The target is Protein BolA from Gammaproteobacteria, shown here as a sequence that may be one domain of it. BolA-family proteins are small and are best known for links to bacterial stress responses and cell shape.

Target sequence: MDSVESQITFILNEHFNIENLEVINESYMHNVPINSETHFKLILVSDDFFNMSLIHRHKKIYLILEHLMKKIHALSIHAFTYDEYQKNNRSLESPNCKN

The site combines a helical face with an exposed strand edge. Leu54, Ile55, His58, Lys59, Tyr62 and Met69 lie in helices; Ile72 and His73 lie in a loop; Ala74 through His78 form a strand. The surface is therefore mostly greasy and aromatic, with a positive charge at Lys59 and polar histidines among the hydrophobic residues.

The binder is an 88-residue minibinder, and it is the first baseline.

Starting binder sequence: SIEEVLETVVLMLKIAKKTNDREALRYVIEYVAEKFGTDPESVKKLKKIVEKKDVKVAIEAILEYLKKNSKDLSPEEVEKLAKKVREN

The two are predicted to dock like this:
């Protein structure tokens, strides 16, 4: 039985030449049942994003994950080239969400 | 092209609504500001709404801004966009 996290990881690896990928289940930060897979933070580092604006990176990732979006209540996406990731590590901190 | 810009805005707003993704809304505000020359005070106001309001409320604020302030779009064109965003 594949988790939502595993399905995200598999699909992204099929579509990007990935330098680093973190798929973080943040469901526990919300008022949801334990072991829920509804809230994710995605950190994707790939030079496939070179010369691609931030909005177009988001668009591409959403289209790739389209069929999994039915299972996800919230998704925050942080897409970087390798050089951008090296410069912006501290900006990857999740917002504190409380219901 | 302007058509490609609008298609991108519609798609991102629909996804933000479906997944409750505030980051998508922040990127739409930046993109609209770049493409339509939005004044800094309006950008600041829209970003504040995205931080504080429900995602659906923030989406409507973005659409209303486009309707009132885009010289490239008629109010009728923006209402067509708004209908596409709301169809979900």
């Amino acid at each position: 039985m594949d988790s939502v996290e595993s399905q995200i990881t598999f699909i992204l690896n099929e579509h990007f030449n990935i330098e680093n990928l973190e798929v973080i289940n943040e469901s526990y930060m919300h008022n949801v049942p334990i072991n829920s897979e509804t809230h994710f933070k995605l950190i994707l580092v790939s030079d496939d994003f070179f010369n691609m604006s931030l909005i177009h990176r988001h668009k591409k990732i959403y289209l790739i994950l389209e069929h999994l979006m039915k299972k996800i209540h919230a998704l925050s996406i942080h897409a970087f080239t390798y050089d951008e990731y090296q410069k912006n590590n501290r900006s990857l901190e999740s917002p504190n969400c409380k219901n | 092209s302007i058509e490609e810009v609008l298609e991108t805005v519609v798609l991102m707003l629909k996804i933000a609504k479906k997944t409750n993704d505030r980051e998508a809304l922040r990127y739409v505000i930046e993109y609209v500001a770049e493409k339509f020359g939005t004044d800094p005070e309006s950008v600041k106001k829209l970003k504040k709404i995205v931080e504080k309001k429900d995602v659906k409320v923030a989406i409507e604020a973005i659409l209303e801004y486009l309707k009132k302030n885009s010289k490239d779009l008629s109010p009728e064109e923006v209402e067509k966009l708004a209908k596409k965003v709301r169809e979900n």

Two binder helices and the loop between them make the modelled contacts. On helix 1, Thr8, Leu11 and Met12 meet the target around Ile55, His58 and Lys59, while Ile15 reaches Tyr62 and Lys18 reaches Met69. In the loop, Asp21 hydrogen-bonds to target Tyr62. On helix 2, Tyr27 and Tyr31 cover Ile55 and its neighbors. Structures and outcomes alike are computed, each predicted complex being judged at its interface; nothing is measured, and whether any design really binds is unknown.

Mutant 1: T19S + E23A

The edits are T19S, at the end of binder helix 1, and E23A, at the start of helix 2. Predicted binding is essentially unchanged, so the baseline stays. Thr19 and Glu23 begin with only marginal contacts, Thr19 near Tyr62 and Met69 and Glu23 near His58 and His78. Ser19 gains a hydrogen bond to target Tyr62, while Ala23 keeps a faint touch on His58. With little contact to lose at either position, a small effect is plausible.

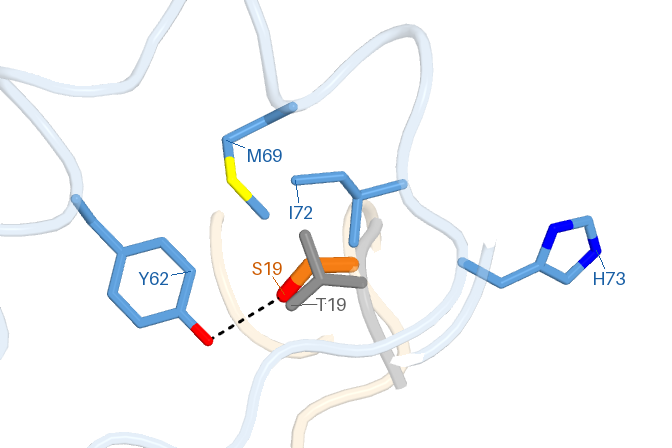
T19S, with the old side chain gray, the new one orange, and target residues Tyr62, Met69, Ile72 and His73 blue. In every panel, a dashed line is a polar contact in that particular model; the text follows the consensus of the predictions, so the two can differ.

Mutant 2: L11V + Y31F

The edits are L11V on binder helix 1 and Y31F on helix 2. Predicted binding is reduced, and neither edit is kept. In the baseline, Leu11 lies against target Lys59 and Leu63, and Tyr31 against Ile55 and His56. The model no longer settles on a dependable bound arrangement, so there are no new contacts to read. Valine is shorter than leucine and phenylalanine lacks tyrosine's hydroxyl, but this pair cannot show which change matters.

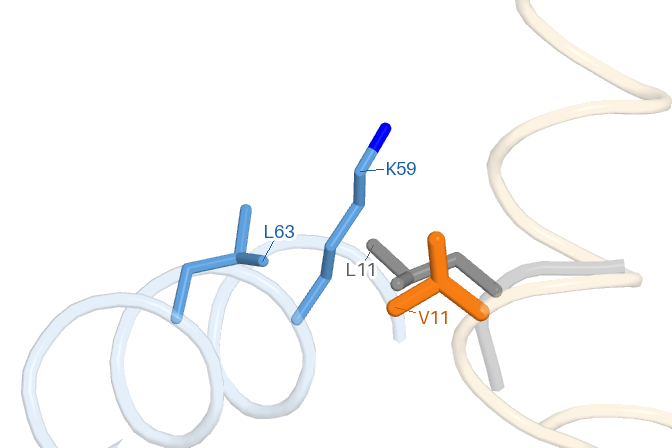
L11V beside target residues Lys59 and Leu63.

Mutant 3: I15A + A24K

The edits are I15A on helix 1 and A24K on helix 2. Predicted binding is reduced, and the baseline stands. Ile15 covers the target's Tyr62, whereas Ala24 only grazes His58. The mutant has no reliable predicted placement. One edit removes greasy bulk and the other adds a positive charge, either of which could suit this surface poorly; their effects are not separated.

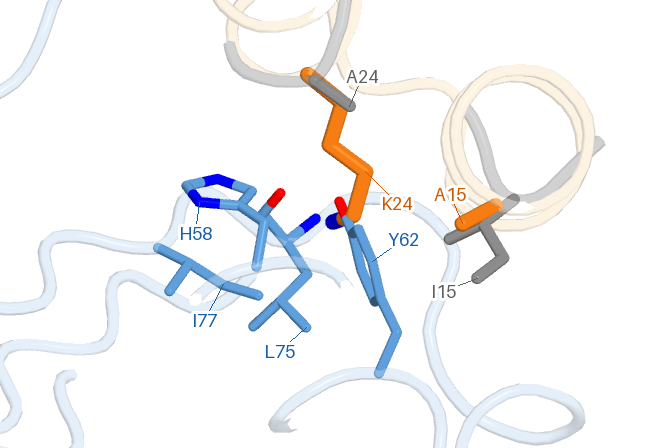
I15A and A24K laid onto the earlier design's pose, with target residues His58, Tyr62, Leu75 and Ile77.

Mutant 4: Y27V

The edit is Y27V, in the middle of binder helix 2. Predicted binding is greatly improved, and Val27 joins the baseline. Tyr27 contacts target Leu54, Ile55 and His58; Val27 keeps the first two. Elsewhere, the backbone of Thr19 now hydrogen-bonds to the backbone of target Leu75, Asp21 rests on Leu75, and Glu23 rests on His78. A smaller, purely hydrophobic side chain probably lets the two surfaces fit together better.

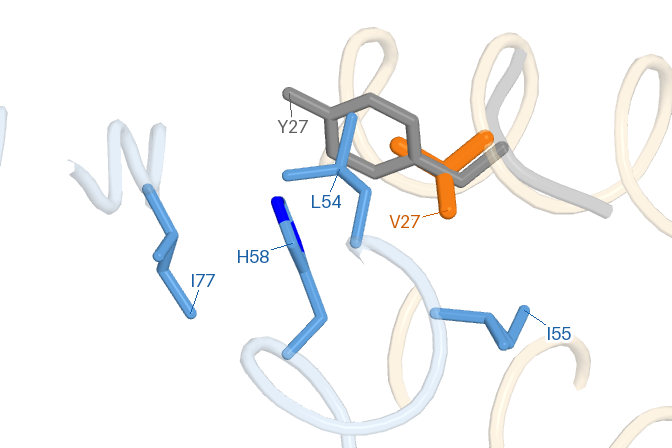
Y27V beside target residues Leu54, Ile55, His58 and Ile77.

Mutant 5: M12Y

The edit is M12Y, on binder helix 1. Predicted binding is greatly reduced, and Met12 remains. Methionine touches four target residues here: Ile55, His58, Lys59 and Tyr62. With tyrosine, the model finds no trustworthy pose. The rigid, bulky ring probably cannot fill the space that flexible methionine occupies.

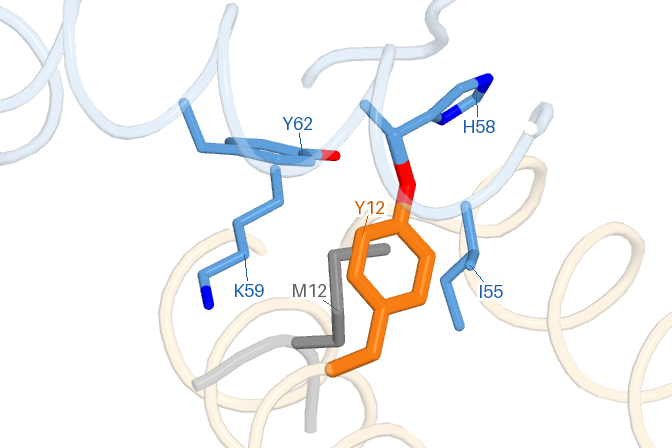
M12Y beside target residues Ile55, His58, Lys59 and Tyr62.

Mutant 6: E23D + S74T

The edits are E23D, at the start of helix 2, and S74T, in a binder loop far along the chain. Predicted binding is reduced, and both are dropped. Glu23 lies against target His78; Asp23 instead hydrogen-bonds to Ser76. Binder residue 74 has no steady target contact before or after. Thr19 also gains contact with Met69, yet this does not rescue the result. Aspartate's shorter reach may be the cost, though the pair alone cannot prove it.

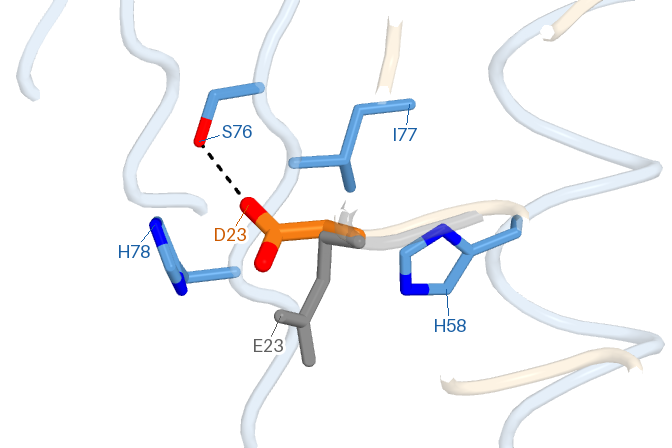
E23D beside target residues His58, Ser76, Ile77 and His78.

Mutant 7: L11D

The edit is L11D, on helix 1. Predicted binding is reduced, and Leu11 stays. Leucine touches target Lys59 and Leu63. Aspartate forms a salt bridge with Lys59 but loses Leu63, while Thr8 loses its hydrogen bond to Lys59. Thr19 and Asp21 both gain contact with Tyr62. Charge pairing apparently does not repay the loss of a greasy side chain here.

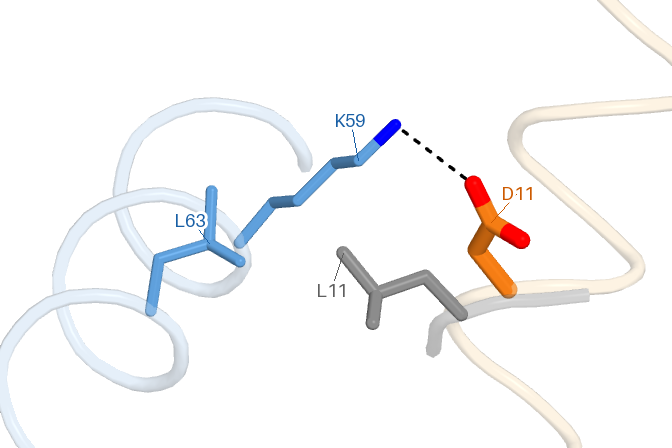
L11D beside target residues Lys59 and Leu63.

Mutant 8: Y31H

The edit is Y31H, on helix 2. Predicted binding is reduced, so the baseline keeps Tyr31. Both tyrosine and histidine contact target Ile55. Around them, Thr19 gains contact with Met69 and Thr8 loses its hydrogen bond to Lys59. Histidine is smaller and more polar than tyrosine, which may make it a poorer partner for isoleucine.

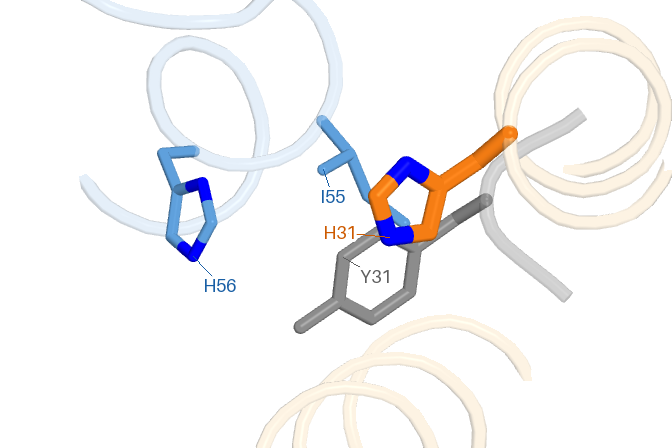
Y31H beside target residues Ile55 and His56.

Mutant 9: Y31F

The edit is Y31F, this time alone. Predicted binding is reduced, and Tyr31 is retained. Phenylalanine keeps the aromatic ring and the contact with target Ile55, losing only the hydroxyl. The listed contacts do not explain the drop; they show only that touching Ile55 is not enough.

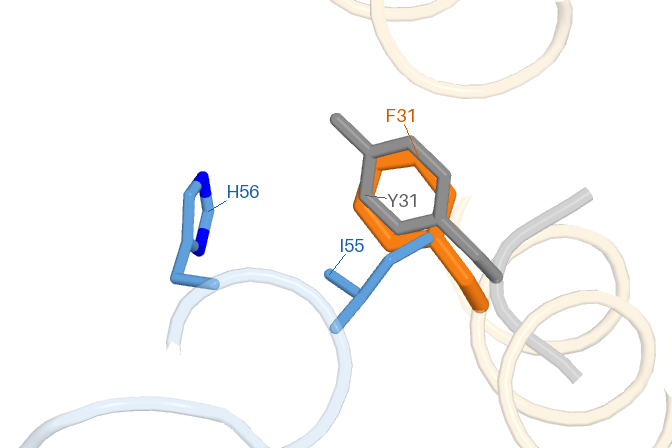
Y31F beside target residues Ile55 and His56.

Mutant 10: I15L

The edit is I15L, on helix 1. Predicted binding is about the same, and Ile15 stays in the baseline. Both side chains cover target Tyr62. Thr19 gains a hydrogen bond to Tyr62 while Thr8 loses one to Lys59. Isoleucine and leucine are equally greasy and the same size, so near equivalence is reasonable.

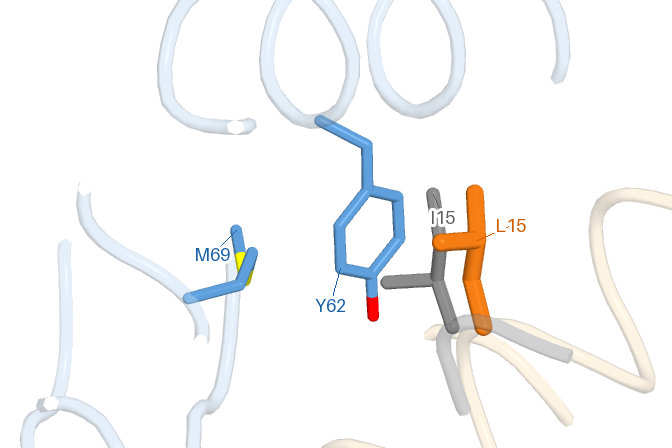
I15L beside target residues Tyr62 and Met69.

Mutant 11: I15L + A24L

The edits are I15L on helix 1 and A24L on helix 2. Predicted binding is improved, and both join the baseline. Leu15 still covers target Tyr62, while residue 24 extends its contact from Tyr62 alone to Tyr62 and His58. This comes despite losses nearby: Thr8 gives up Ile55 and Lys59, and Met12 gives up His58. Because I15L alone changes little, the gain appears to depend on A24L, whose larger hydrophobic side chain probably covers more of the target.

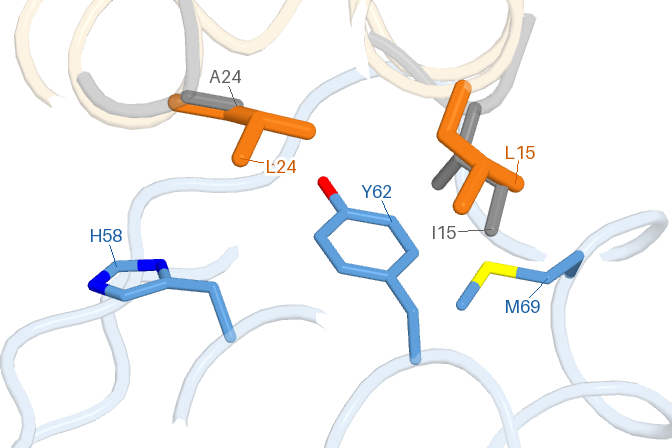
I15L and A24L beside target residues His58, Tyr62 and Met69.

Mutant 12: T19M

The edit is T19M, at the end of helix 1. Predicted binding is improved, and Met19 is carried forward. Thr19 touches and hydrogen-bonds to target Tyr62. Met19 gives up that hydrogen bond but reaches Tyr62, Met69, Ile72 and Leu75, while the backbone hydrogen bond with Leu75 remains. Leu15 also gains Met69. A long, greasy side chain probably suits this hydrophobic patch better than a short, polar one.

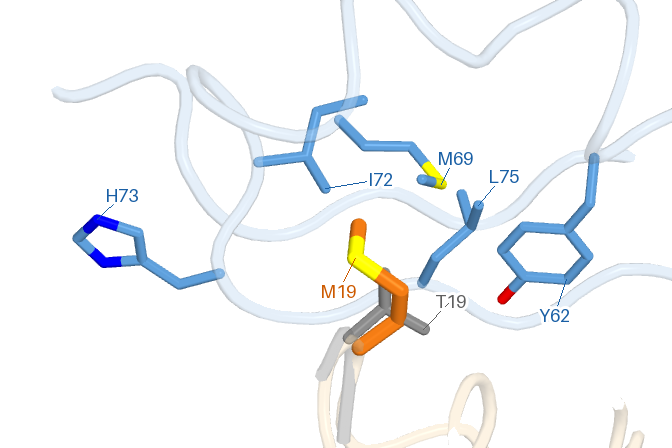
T19M beside target residues Tyr62, Met69, Ile72, His73 and Leu75.

Mutant 13: V27W

The edit is V27W, on helix 2. Predicted binding is greatly reduced, and the baseline keeps Val27. Valine touches target Leu54, Ile55 and His58. With tryptophan, no convincing bound pose emerges. The much larger ring system is probably too bulky for this spot, in line with valine's advantage over tyrosine.

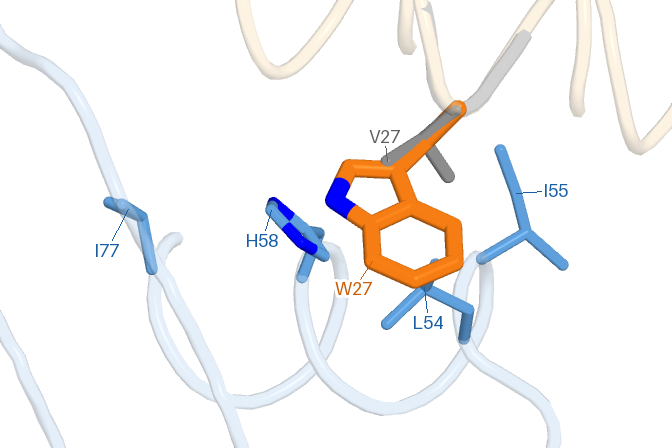
V27W laid onto the earlier design's pose, with target residues Leu54, Ile55, His58 and Ile77.

Mutant 14: M12V

The edit is M12V, on helix 1. Predicted binding is greatly reduced, and Met12 stays. Methionine touches target Ile55 and Lys59; valine keeps only Ile55. The disturbance spreads to Met19, which loses Tyr62 and its backbone hydrogen bond with Leu75, and to Asn20, which loses Ala74. Valine is probably too short to do methionine's job.

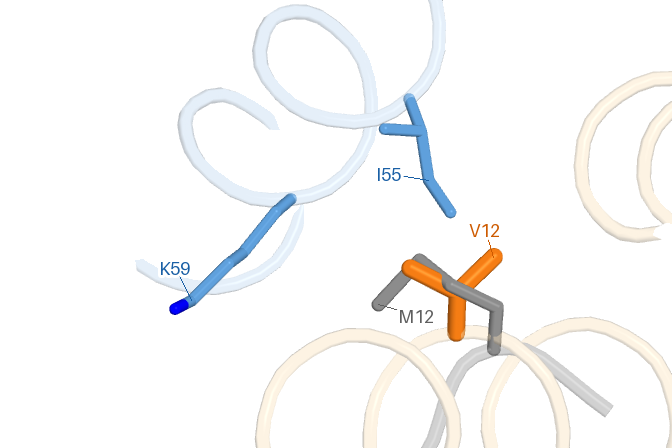
M12V beside target residues Ile55 and Lys59.

Mutant 15: L15I

The edit is L15I, returning position 15 to its original residue. Predicted binding is again about the same, and Leu15 remains. Either side chain covers target Tyr62 and Met69, as expected for two hydrophobic residues of equal size.

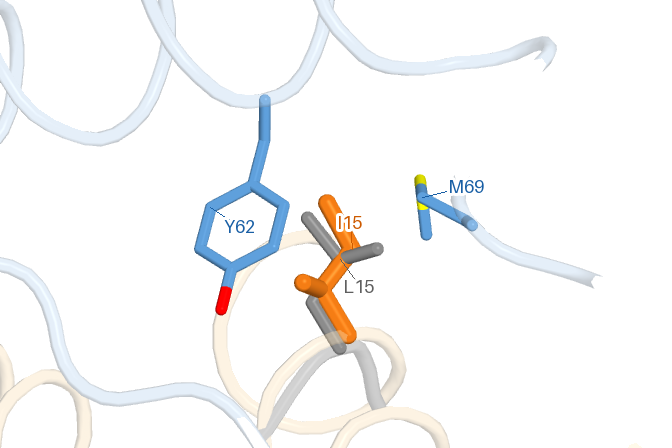
L15I beside target residues Tyr62 and Met69.

Mutant 16: E23D

The edit is E23D, now tested without a partner. Predicted binding is reduced, and Glu23 is kept. Glutamate lies against target His78, while aspartate hydrogen-bonds to Ser76 and His78. The charge is the same, so the shorter side chain is the likely drawback, even with extra hydrogen bonding.

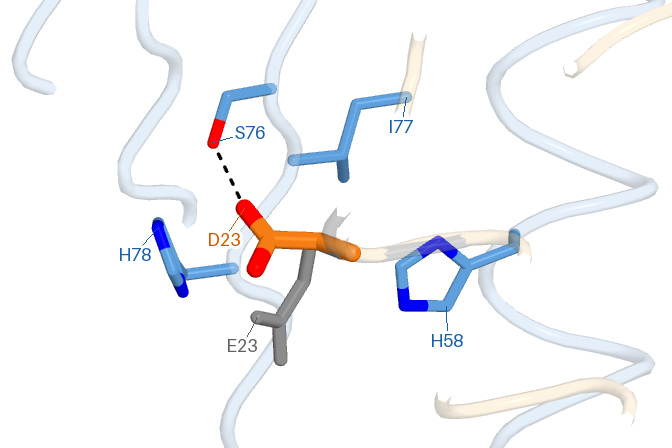
E23D beside target residues His58, Ser76, Ile77 and His78.

The best design overall

The best design is the T19M mutant, which carries Y27V, I15L, A24L and T19M together. Its predicted binding is greatly improved over the starting binder, and its modelled interface is confident.

Final binder sequence: SIEEVLETVVLMLKLAKKMNDRELLRVVIEYVAEKFGTDPESVKKLKKIVEKKDVKVAIEAILEYLKKNSKDLSPEEVEKLAKKVREN

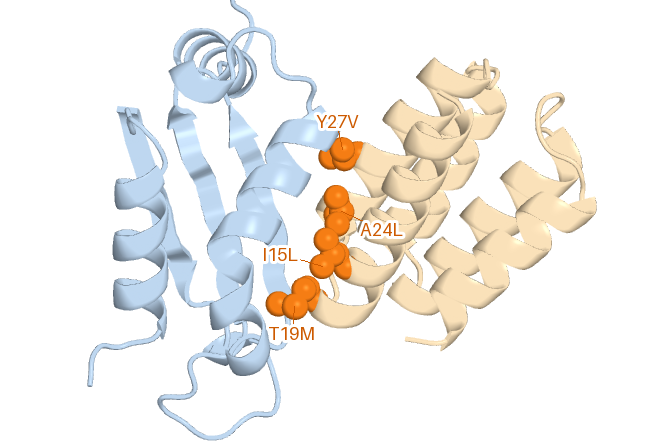
The whole final complex, with the target pale blue, the binder pale orange, and the side chains that differ from the start shown as orange spheres.

What this target wants from a binder

The predictions favor a greasy, well-fitted helix 1. Position 12 wants methionine: both a bulky aromatic and a short valine are predicted to cost a great deal. Position 11 favors leucine over aspartate, even though aspartate pairs with target Lys59; valine also fares worse, but only alongside another edit. Position 15 accepts leucine or isoleucine against Tyr62 and Met69. Position 19 favors methionine, which spreads across Tyr62, Met69, Ile72 and Leu75.

On helix 2, size matters residue by residue. Position 27 favors compact valine against Leu54, Ile55 and His58, with tyrosine and especially tryptophan to be avoided. Position 24 favors leucine near His58 and Tyr62, at least with leucine at 15; lysine there is doubtful, having been tried only with I15A. Position 31 favors tyrosine over phenylalanine or histidine, for reasons the contacts leave open. Position 23 favors glutamate over aspartate beside His78, while alanine, tried only with T19S in the starting binder, makes little difference.

The broader lesson is to match hydrophobic shape first. On this surface, a new salt bridge or hydrogen bond does not reliably make up for a side chain of the wrong size.